# Reading an antibody interface, substitution by substitution

An arginine stands on a strand near the start of the target, offering a positive tip for pairing and a long stem to lean against. The target is an enoyl-ACP reductase-like protein from Nocardia, possibly just one domain of it, and the binder is an antibody Fv.

Target: MTTMRGVCEHTEGKHFTVNAIDPGAGLRRAFDGKLFEEVPPFTVLGAQIQAPDLDALHGACTFTGTVGPQQLSMVFDSATRISGHIVPALDREWALAGEGYWRAEF

Starting design: VH: EVQLVESGGGLVQPGGSLRLSCATSGFTFSKYWMSWVRQAPGKGLVWIGEVDPDGSKINYTPSLKDQFTISRDNAKNTLYLQMNSLRAEDTAVYYCTRTRGEDDHSFDIQLAYWGQGTLVTVSS VL: DIQMTQSPSSLSASVGDRVTITCRASQDIFVFLNWYQQKPGKAPKLLIYYAKLLQSGVPSRFSGSGSGTDFTFTISSLQPEDIATYYCQQDVVYPWTFGQGTKLEIK

A model of the two together, with the target as the first chain:
Amino acid sequence: MTTMRGVCEHTEGKHFTVNAIDPGAGLRRAFDGKLFEEVPPFTVLGAQIQAPDLDALHGACTFTGTVGPQQLSMVFDSATRISGHIVPALDREWALAGEGYWRAEF
Amino acid sequence: EVQLVESGGGLVQPGGSLRLSCATSGFTFSKYWMSWVRQAPGKGLVWIGEVDPDGSKINYTPSLKDQFTISRDNAKNTLYLQMNSLRAEDTAVYYCTRTRGEDDHSFDIQLAYWGQGTLVTVSS
Amino acid sequence: DIQMTQSPSSLSASVGDRVTITCRASQDIFVFLNWYQQKPGKAPKLLIYYAKLLQSGVPSRFSGSGSGTDFTFTISSLQPEDIATYYCQQDVVYPWTFGQGTKLEIK
Repeated sequence: MTTMRGVCEHTEGKHFTVNAIDPGAGLRRAFDGKLFEEVPPFTVLGAQIQAPDLDALHGACTFTGTVGPQQLSMVFDSATRISGHIVPALDREWALAGEGYWRAEF
Repeated sequence: EVQLVESGGGLVQPGGSLRLSCATSGFTFSKYWMSWVRQAPGKGLVWIGEVDPDGSKINYTPSLKDQFTISRDNAKNTLYLQMNSLRAEDTAVYYCTRTRGEDDHSFDIQLAYWGQGTLVTVSS
Repeated sequence: DIQMTQSPSSLSASVGDRVTITCRASQDIFVFLNWYQQKPGKAPKLLIYYAKLLQSGVPSRFSGSGSGTDFTFTISSLQPEDIATYYCQQDVVYPWTFGQGTKLEIK
């Protein structure tokens, strides 16, 4: 089990990103993804990323979850989970689903 | 209101040992990570380490790891710092800080609350 | 270890001035940067977390910005009670580290 800290961003359209840092080694991972359905914009400034290991943060993944009113909660097909408090708050809970790609950052 | 009160500082000879305590109140102590930070006179801040809510996981600044031991007693709402083999460079004000909570689903802010500090002087 | 370098080491300004302090991290820390105020004889007080969010009870004249490696702390209109030393600090990679501090004086 590897716990990382990160930032999640969804600003426009269907694009969704995660940037994560492993607190022990400073290793970085980035996710570039696409939502299947539009939701309102949101940011998580202090996301918690819990992965089985660092290899789970590599390559193509799909995800499902929820966002709003104040929280993001999502899970990848790799069993990686992301949670955190969103800004701004949304008017209700929205379903999240999508796909994308994890890569190492240097 | 959140209160953190350090005690146990004082004058100690080089090579000596000292245990600092931090009495806490105003929050559920057993739900929070806690940290120690020190500041030598006229100098900057140095993070010593942190301990998780149940006391099982401790992260240290590596250069201080062999000299300092962080522990906690949740029944007494108290954080401890055991300092061994003290040297003049360990002279500092030692601060107790509350770090992040384990159960909070909102923002967890690191090092948000600090005690007043306790002075440790290592001198012959 | 991530080194945090503040500029300037000290400065003197008049009441009402805009004051800017910078902090550079030796590697990318995203937004995981905090700013503290420390008055003489007192413990540090958290002002800003996640680079730009104000802690509860902190006056709006204080602000922060930046991400990655370059961060800025600003006091929009300096007040007499702002005389202090200011520190940046990263809390994302162990060990957590502080900048060397910036001493602010009122002339």

Every structure and binding effect here is a computed estimate, and none has been measured. Numbering runs sequentially along each chain. VH and VL mark binder residues, and the arginine above is target R5. The starting design serves as the first lead.

## VH Q110->I with VL F30->H, D91->S and V93->T

Problem: VH Q110 grazes target R5, and VL D91 forms a salt bridge with it. VL F30 lies against target N19, A20, I21 and R28, and VL V93 against target G26. Suppose these four substitutions were introduced. What would happen to binding?

Solution: It would probably weaken greatly, so the lead stands. The pose shifts. VL H30 and T93 hydrogen-bond to target N19 and R28 respectively, but VH I110 has no steady partner and the salt bridges to target R5 and R28 disappear. The new bonds may be poor compensation for lost charge pairs.

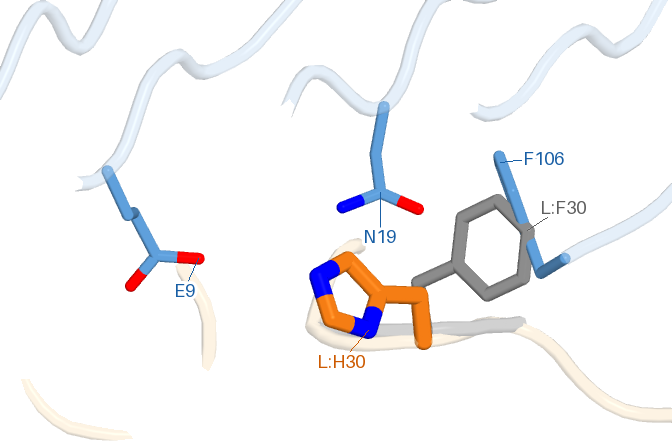
VL F30->H near target E9, N19 and F106, with the old binder laid onto the new pose, the old side chain gray, the new one orange and target residues blue. The close-ups each come from a single predicted structure, whose polar contacts are dashed; only those that persist from model to model count as bonds in the text.

## VL V92->S

Problem: VL V92 rests against target I21. How would you describe the impact of serine here?

Solution: Negative, most likely, and the lead is unchanged. Serine only skims target I21 and P23, and VH F107 leaves target H85. Although VH D108 gains a salt bridge to target R5, a small polar group is probably poor cover for an isoleucine.

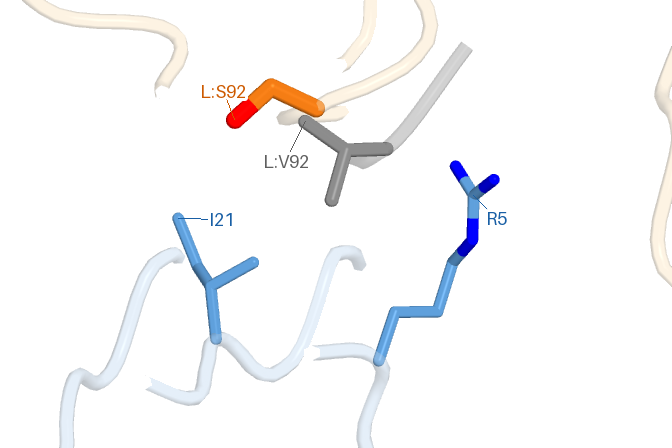
VL V92->S with target R5 and I21.

## VH H105->I, F107->Y and I109->M with VL K52->R

Problem: VH H105 makes a backbone hydrogen bond with target Q71, VH F107 leans on target H85, and VH I109 has no steady contact. VL K52 brushes target L45. With all four replaced, would this be a poorer binder?

Solution: No, it is predicted to be a better one, and all four substitutions enter the new lead. VH I105 settles against target Q71, G84 and H85, with backbone hydrogen bonds to S83 and G84. VH Y107 lies along target T3, M4, R5 and Q48, with backbone bonds to R5 and G46. VH M109 and VL R52 make only glancing contact. A better-seated CDR-H3 may explain the gain, but no substitution can be credited alone.

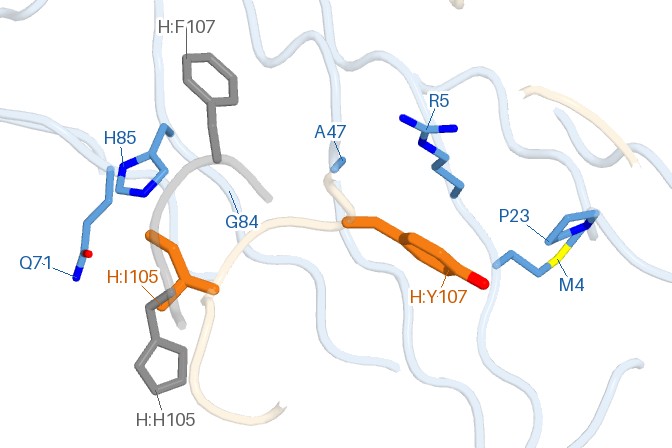
VH F107->Y and H105->I near target M4, R5, Q71, G84 and H85, with the old binder laid onto the new pose.

## VH R100->K and D104->V with VL F30->Y and F32->L

Problem: VH R100 hydrogen-bonds to target Q48, which VH D104 grazes. VL F30 meets target N19, I21 and R28, while VL F32 covers target R5, G6 and V7. What is the likely effect of these substitutions?

Solution: Likely a large loss in binding, so they are dropped. VH K100 loses the bond, VH V104 stays peripheral, and VL L32 keeps only target R5. VL Y30 hydrogen-bonds to target R28, whose salt bridge with VL D28 disappears. Leucine may cover the flat stretch around target G6 less well than a ring, though the causes are entangled.

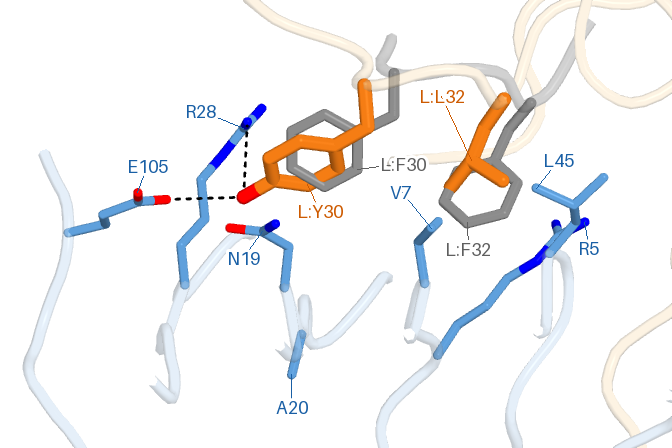
VL F30->Y and F32->L with target R5, V7, N19, A20 and R28.

## VH D104->N, S106->T and D108->Y with VL F30->W

Problem: VH D104 lightly touches target Q48, VH S106 target G46, Q48, G84 and H85, and VH D108 target R5. VL F30 sits against target N19, I21 and R28. Is this set favourable or unfavourable?

Solution: Strongly unfavourable, by prediction, and the lead stays. VL W30 adds target A20, and VH T106 bonds to the backbone of target G46. However, VH N104 remains marginal, VH Y108 finds no steady partner, and VH I105 loses its packing against target Q71 and G84. A disturbed CDR-H3 may outweigh the additions.

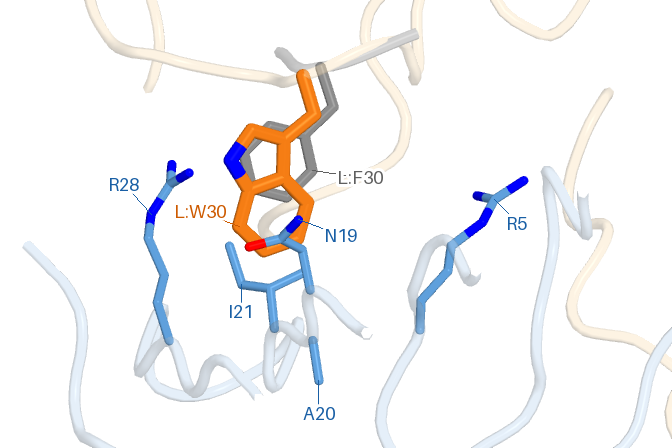
VL F30->W with target N19, A20, I21 and R28.

## VH D108->F

Problem: VH D108 makes only slight contact with target R5. Suppose phenylalanine took its place. What would happen to binding?

Solution: It would probably weaken sharply, so aspartate stays. The ring reaches target H85, and the contacts do not explain the loss. Aspartate may help shape the loop or offset the charge of target R5, which would also fit the preceding tyrosine variant.

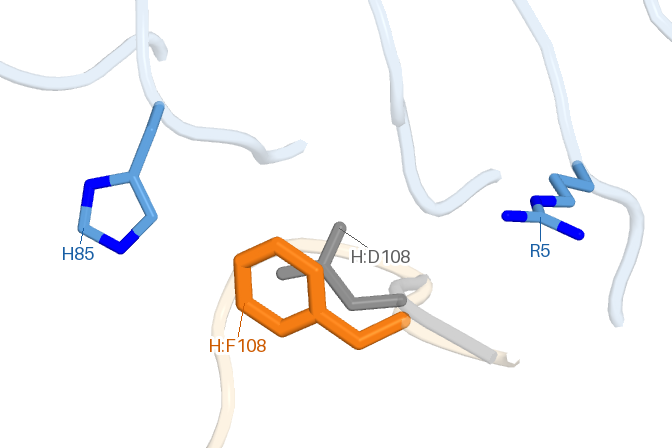
VH D108->F with target R5 and H85.

## VH Y107->T

Problem: VH Y107 lies along target T3, M4, R5 and Q48, with backbone bonds to R5 and G46. How would you describe the impact of threonine?

Solution: Negligible, most likely, and the lead keeps tyrosine. Threonine gives up the packing but retains a backbone hydrogen bond with target R5. The ring apparently contributes less than its spread suggests.

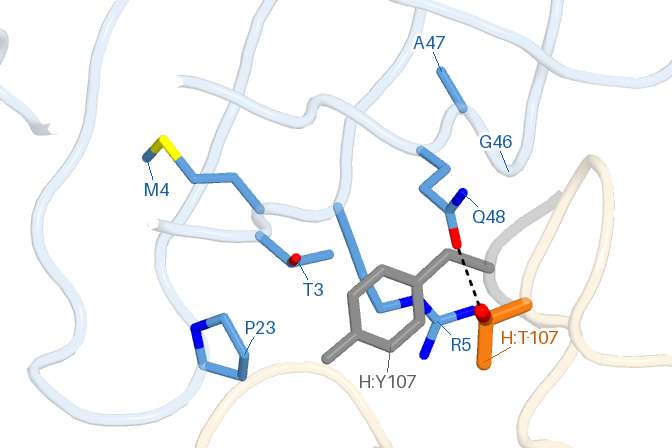
VH Y107->T with target T3, M4, R5, G46 and Q48.

## VL F30->L

Problem: VL F30 contacts target N19, I21 and R28. Suppose leucine were present instead. Would this be a poorer binder?

Solution: No, a better one in the prediction, and VL L30 joins the lead. It leaves target R28 and nestles against V7, N19, A20 and I21. A branched aliphatic side chain seems to fit this largely nonpolar patch better than a ring, even though the hydrogen bond from VL Y50 to target R5 is lost.

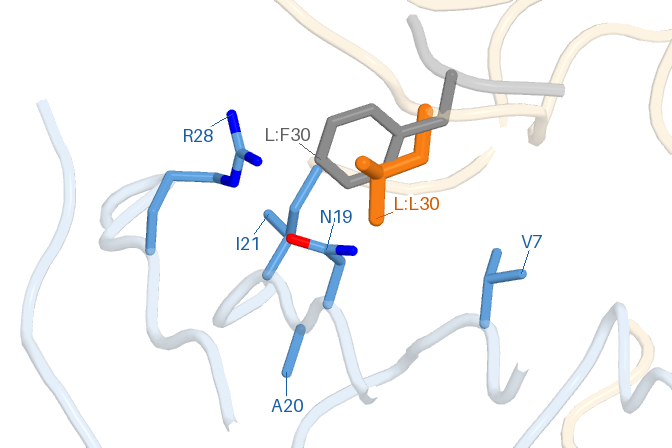
VL F30->L with target V7, N19, A20, I21 and R28.

## VL D28->N, L30->Y, L53->G and D91->S

Problem: VL D28 and D91 form salt bridges with target R28 and R5 respectively. VL L30 occupies the patch around target I21, and VL L53 touches target L45. What is the likely effect of replacing all four?

Solution: Likely a severe loss, and none is kept. The variant cannot be placed reliably on the target, so its contacts are unknown. Removing both acids while altering two nonpolar contacts may leave too little to hold it.

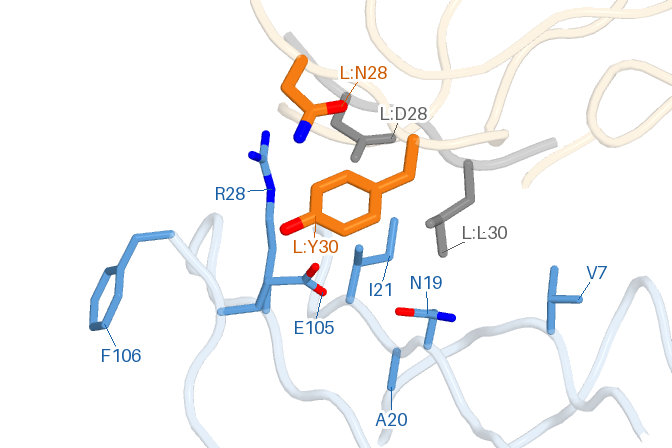
VL L30->Y and D28->N with target V7, N19, I21 and R28.

## VH K57->T

Problem: VH K57, in CDR-H2, has no steady contact with the target. Is threonine favourable or unfavourable?

Solution: Neither; it is predicted to be neutral, and the lead is unchanged. Threonine also finds no partner, presumably because this position lies away from the interface.

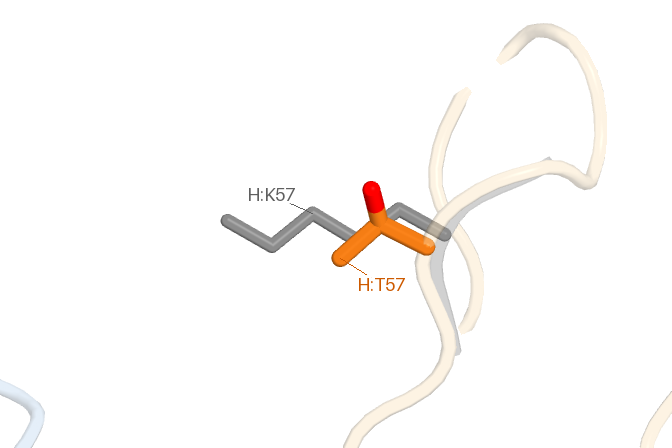
VH K57->T, with no target residue close enough to draw.

## VH I105->L with VL D28->V, F32->W and V92->D

Problem: VH I105 sits against target Q71, G84 and H85. VL D28 pairs with target R28, VL F32 covers target R5, G6 and V7, and VL V92 meets target I21. What would these substitutions do to binding?

Solution: It would probably fall steeply, so the lead stands. VL W32 adds target I21 and a bond to the backbone of L45, and VL D92 takes over the salt bridge from position 28. Yet VH L105 and VL V28 hardly engage, and VL L30 loses target V7, N19 and I21. Dislodging that leucine may be part of the cost.

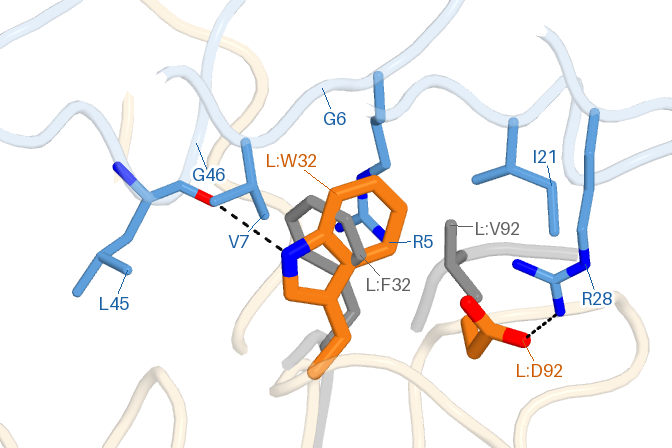
VL F32->W and V92->D with target R5, V7, I21, R28 and L45.

## VH D108->E with VL Q27->L, L30->A and D91->Y

Problem: VH D108 grazes target R5, and VL Q27 target G26. VL L30 fills the patch around target I21, and VL D91 pairs with target R5. How would you describe the impact of this set?

Solution: Very negative, most likely, and it is discarded. No trustworthy binding arrangement emerges. Alanine is probably too short for the patch and tyrosine cannot form a salt bridge, but neither effect is isolated.

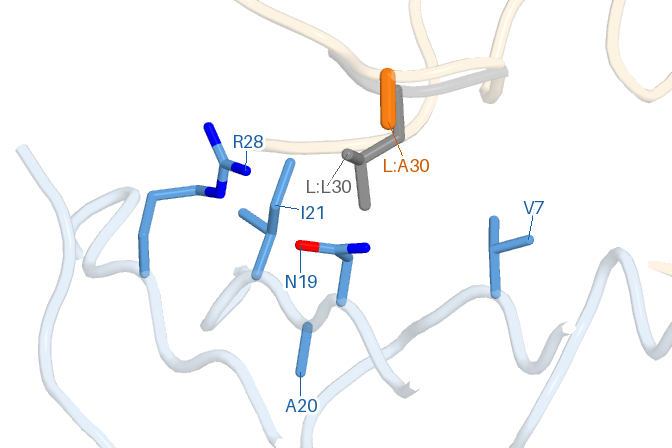
VL L30->A near target V7, N19, A20 and I21, with the variant laid onto the earlier design's pose.

## VH S106->R and Y107->R with VL V31->Y and R52->K

Problem: In the current lead, VH S106 bonds to the backbone of target H85, and VH Y107 lies along target T3, R5 and Q48. VL V31 and R52 touch target L45. Would these substitutions make a poorer binder?

Solution: No, it is expected to be about as good, and the lead stays. Neither new arginine engages firmly. VL K52 keeps target L45, while VL Y31 reaches both L45 and V7. These positions may be tolerant, or gains and losses may cancel.

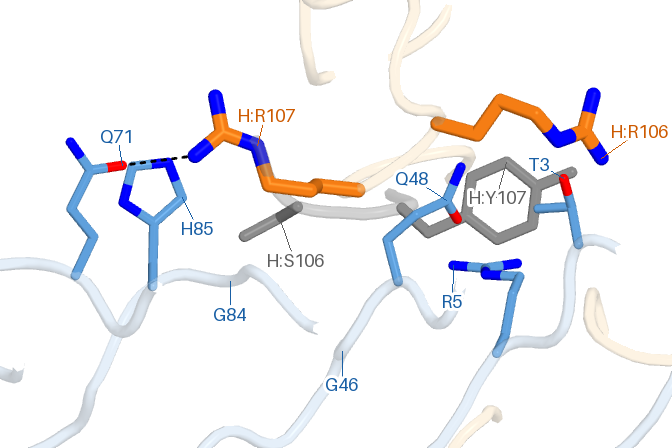
VH Y107->R and S106->R with target R5, G46, Q48 and H85.

## VH D104->G and Y107->S with VL D28->L and Y94->Q

Problem: VH D104 brushes target Q48, and VH Y107 has backbone bonds with target R5 and G46. VL D28 pairs with target R28, and VL Y94 meets target P23 through packing and a backbone bond. What is the likely effect?

Solution: Likely no real change, so the lead is retained. VH G104 gains a backbone bond with target Q48. VH S107 and VL Q94 keep the backbone bonds to target G46 and P23, which need no particular side chain. VL L28 still leans on target R28, suggesting that this salt bridge is dispensable.

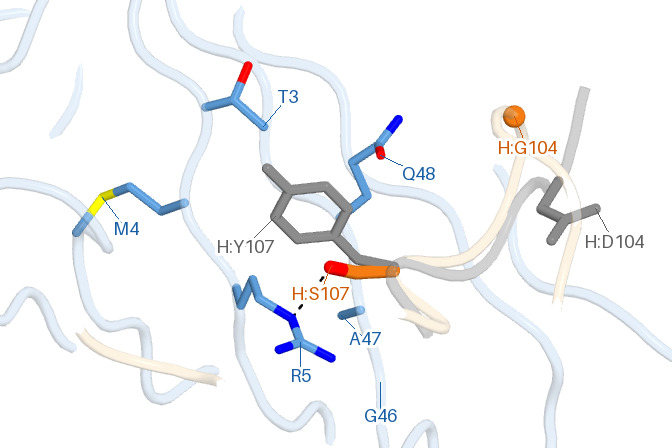
VH Y107->S and D104->G with target T3, R5, G46 and Q48.

## VH I105->L and S106->N with VL Y50->N and V92->P

Problem: VH I105 and S106 hold the target strand around H85. VL Y50 covers target L45 and G46, and VL V92 meets target I21. Are these substitutions favourable or unfavourable?

Solution: Unfavourable, by prediction, and they are not kept. VH L105, VH N106 and VL P92 largely preserve their predecessors' contacts. VL N50 only skims the target, and VL L30 loses target V7. Thinner nonpolar coverage is a plausible cause.

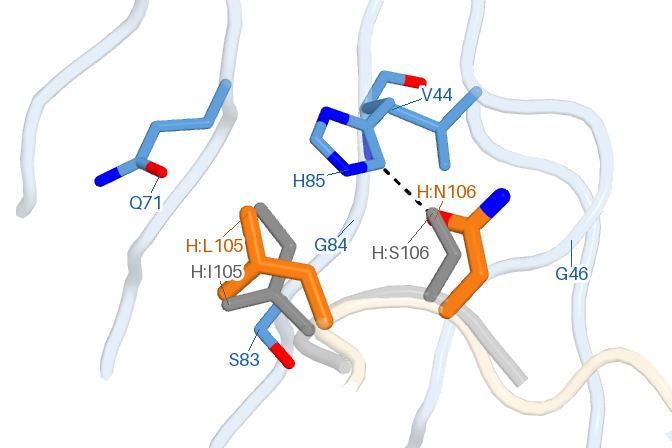
VH I105->L and S106->N with target G46, Q71, S83, G84 and H85.

## VL V92->W

Problem: VL V92 rests on target I21. Suppose tryptophan were introduced. What would happen to binding?

Solution: It would probably weaken, so valine stays. Tryptophan reaches target I21 and R28, but VL L30 loses target V7, N19 and I21. The large ring seems to crowd out its neighbour. With the serine result, this suggests a position suited to a modest nonpolar side chain.

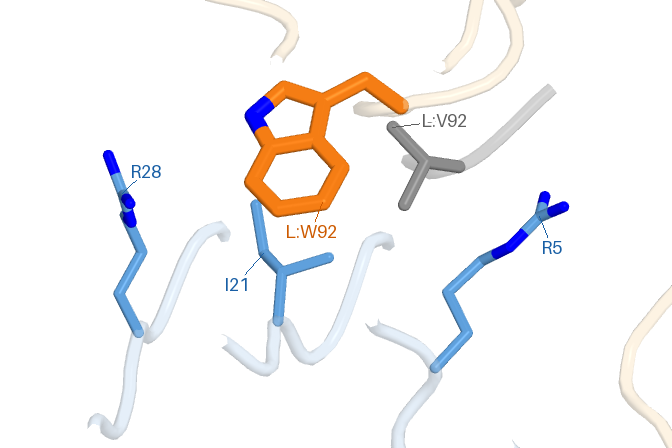
VL V92->W with target R5, I21 and R28.

## The resulting design

The best design carries VH H105->I, F107->Y and I109->M with VL F30->L and K52->R. Its modelled interface is confident, and it is predicted to bind far better than the start.

Sequence: VH: EVQLVESGGGLVQPGGSLRLSCATSGFTFSKYWMSWVRQAPGKGLVWIGEVDPDGSKINYTPSLKDQFTISRDNAKNTLYLQMNSLRAEDTAVYYCTRTRGEDDISYDMQLAYWGQGTLVTVSS VL: DIQMTQSPSSLSASVGDRVTITCRASQDILVFLNWYQQKPGKAPKLLIYYARLLQSGVPSRFSGSGSGTDFTFTISSLQPEDIATYYCQQDVVYPWTFGQGTKLEIK

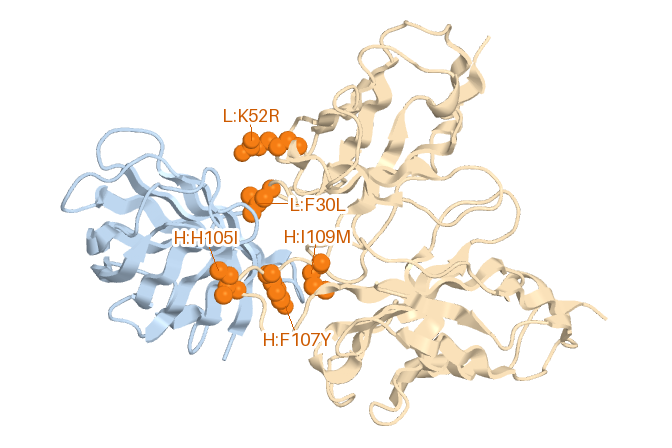
The whole final complex, with the target pale blue, the binder pale orange and side chains that differ from the start as orange spheres.

## What this target wants

The predictions favour a snug aliphatic fit around target V7, N19, A20 and I21, with leucine at VL 30 and valine at VL 92. They favour keeping VL D91 paired with target R5, and aromatic cover from VL F32 over target G6 and from VL Y50 over target L45, although these positions were changed only alongside others. In CDR-H3, they favour VH I105 against target G84 and H85, also never isolated, and aspartate at VH 108 despite its slight contact.

VH 107 accepts varied side chains, and VL D28 and Y94 appear replaceable. The predictions argue against rings at VH 108, bulky or polar residues at VL 92, and added contacts that displace VL L30.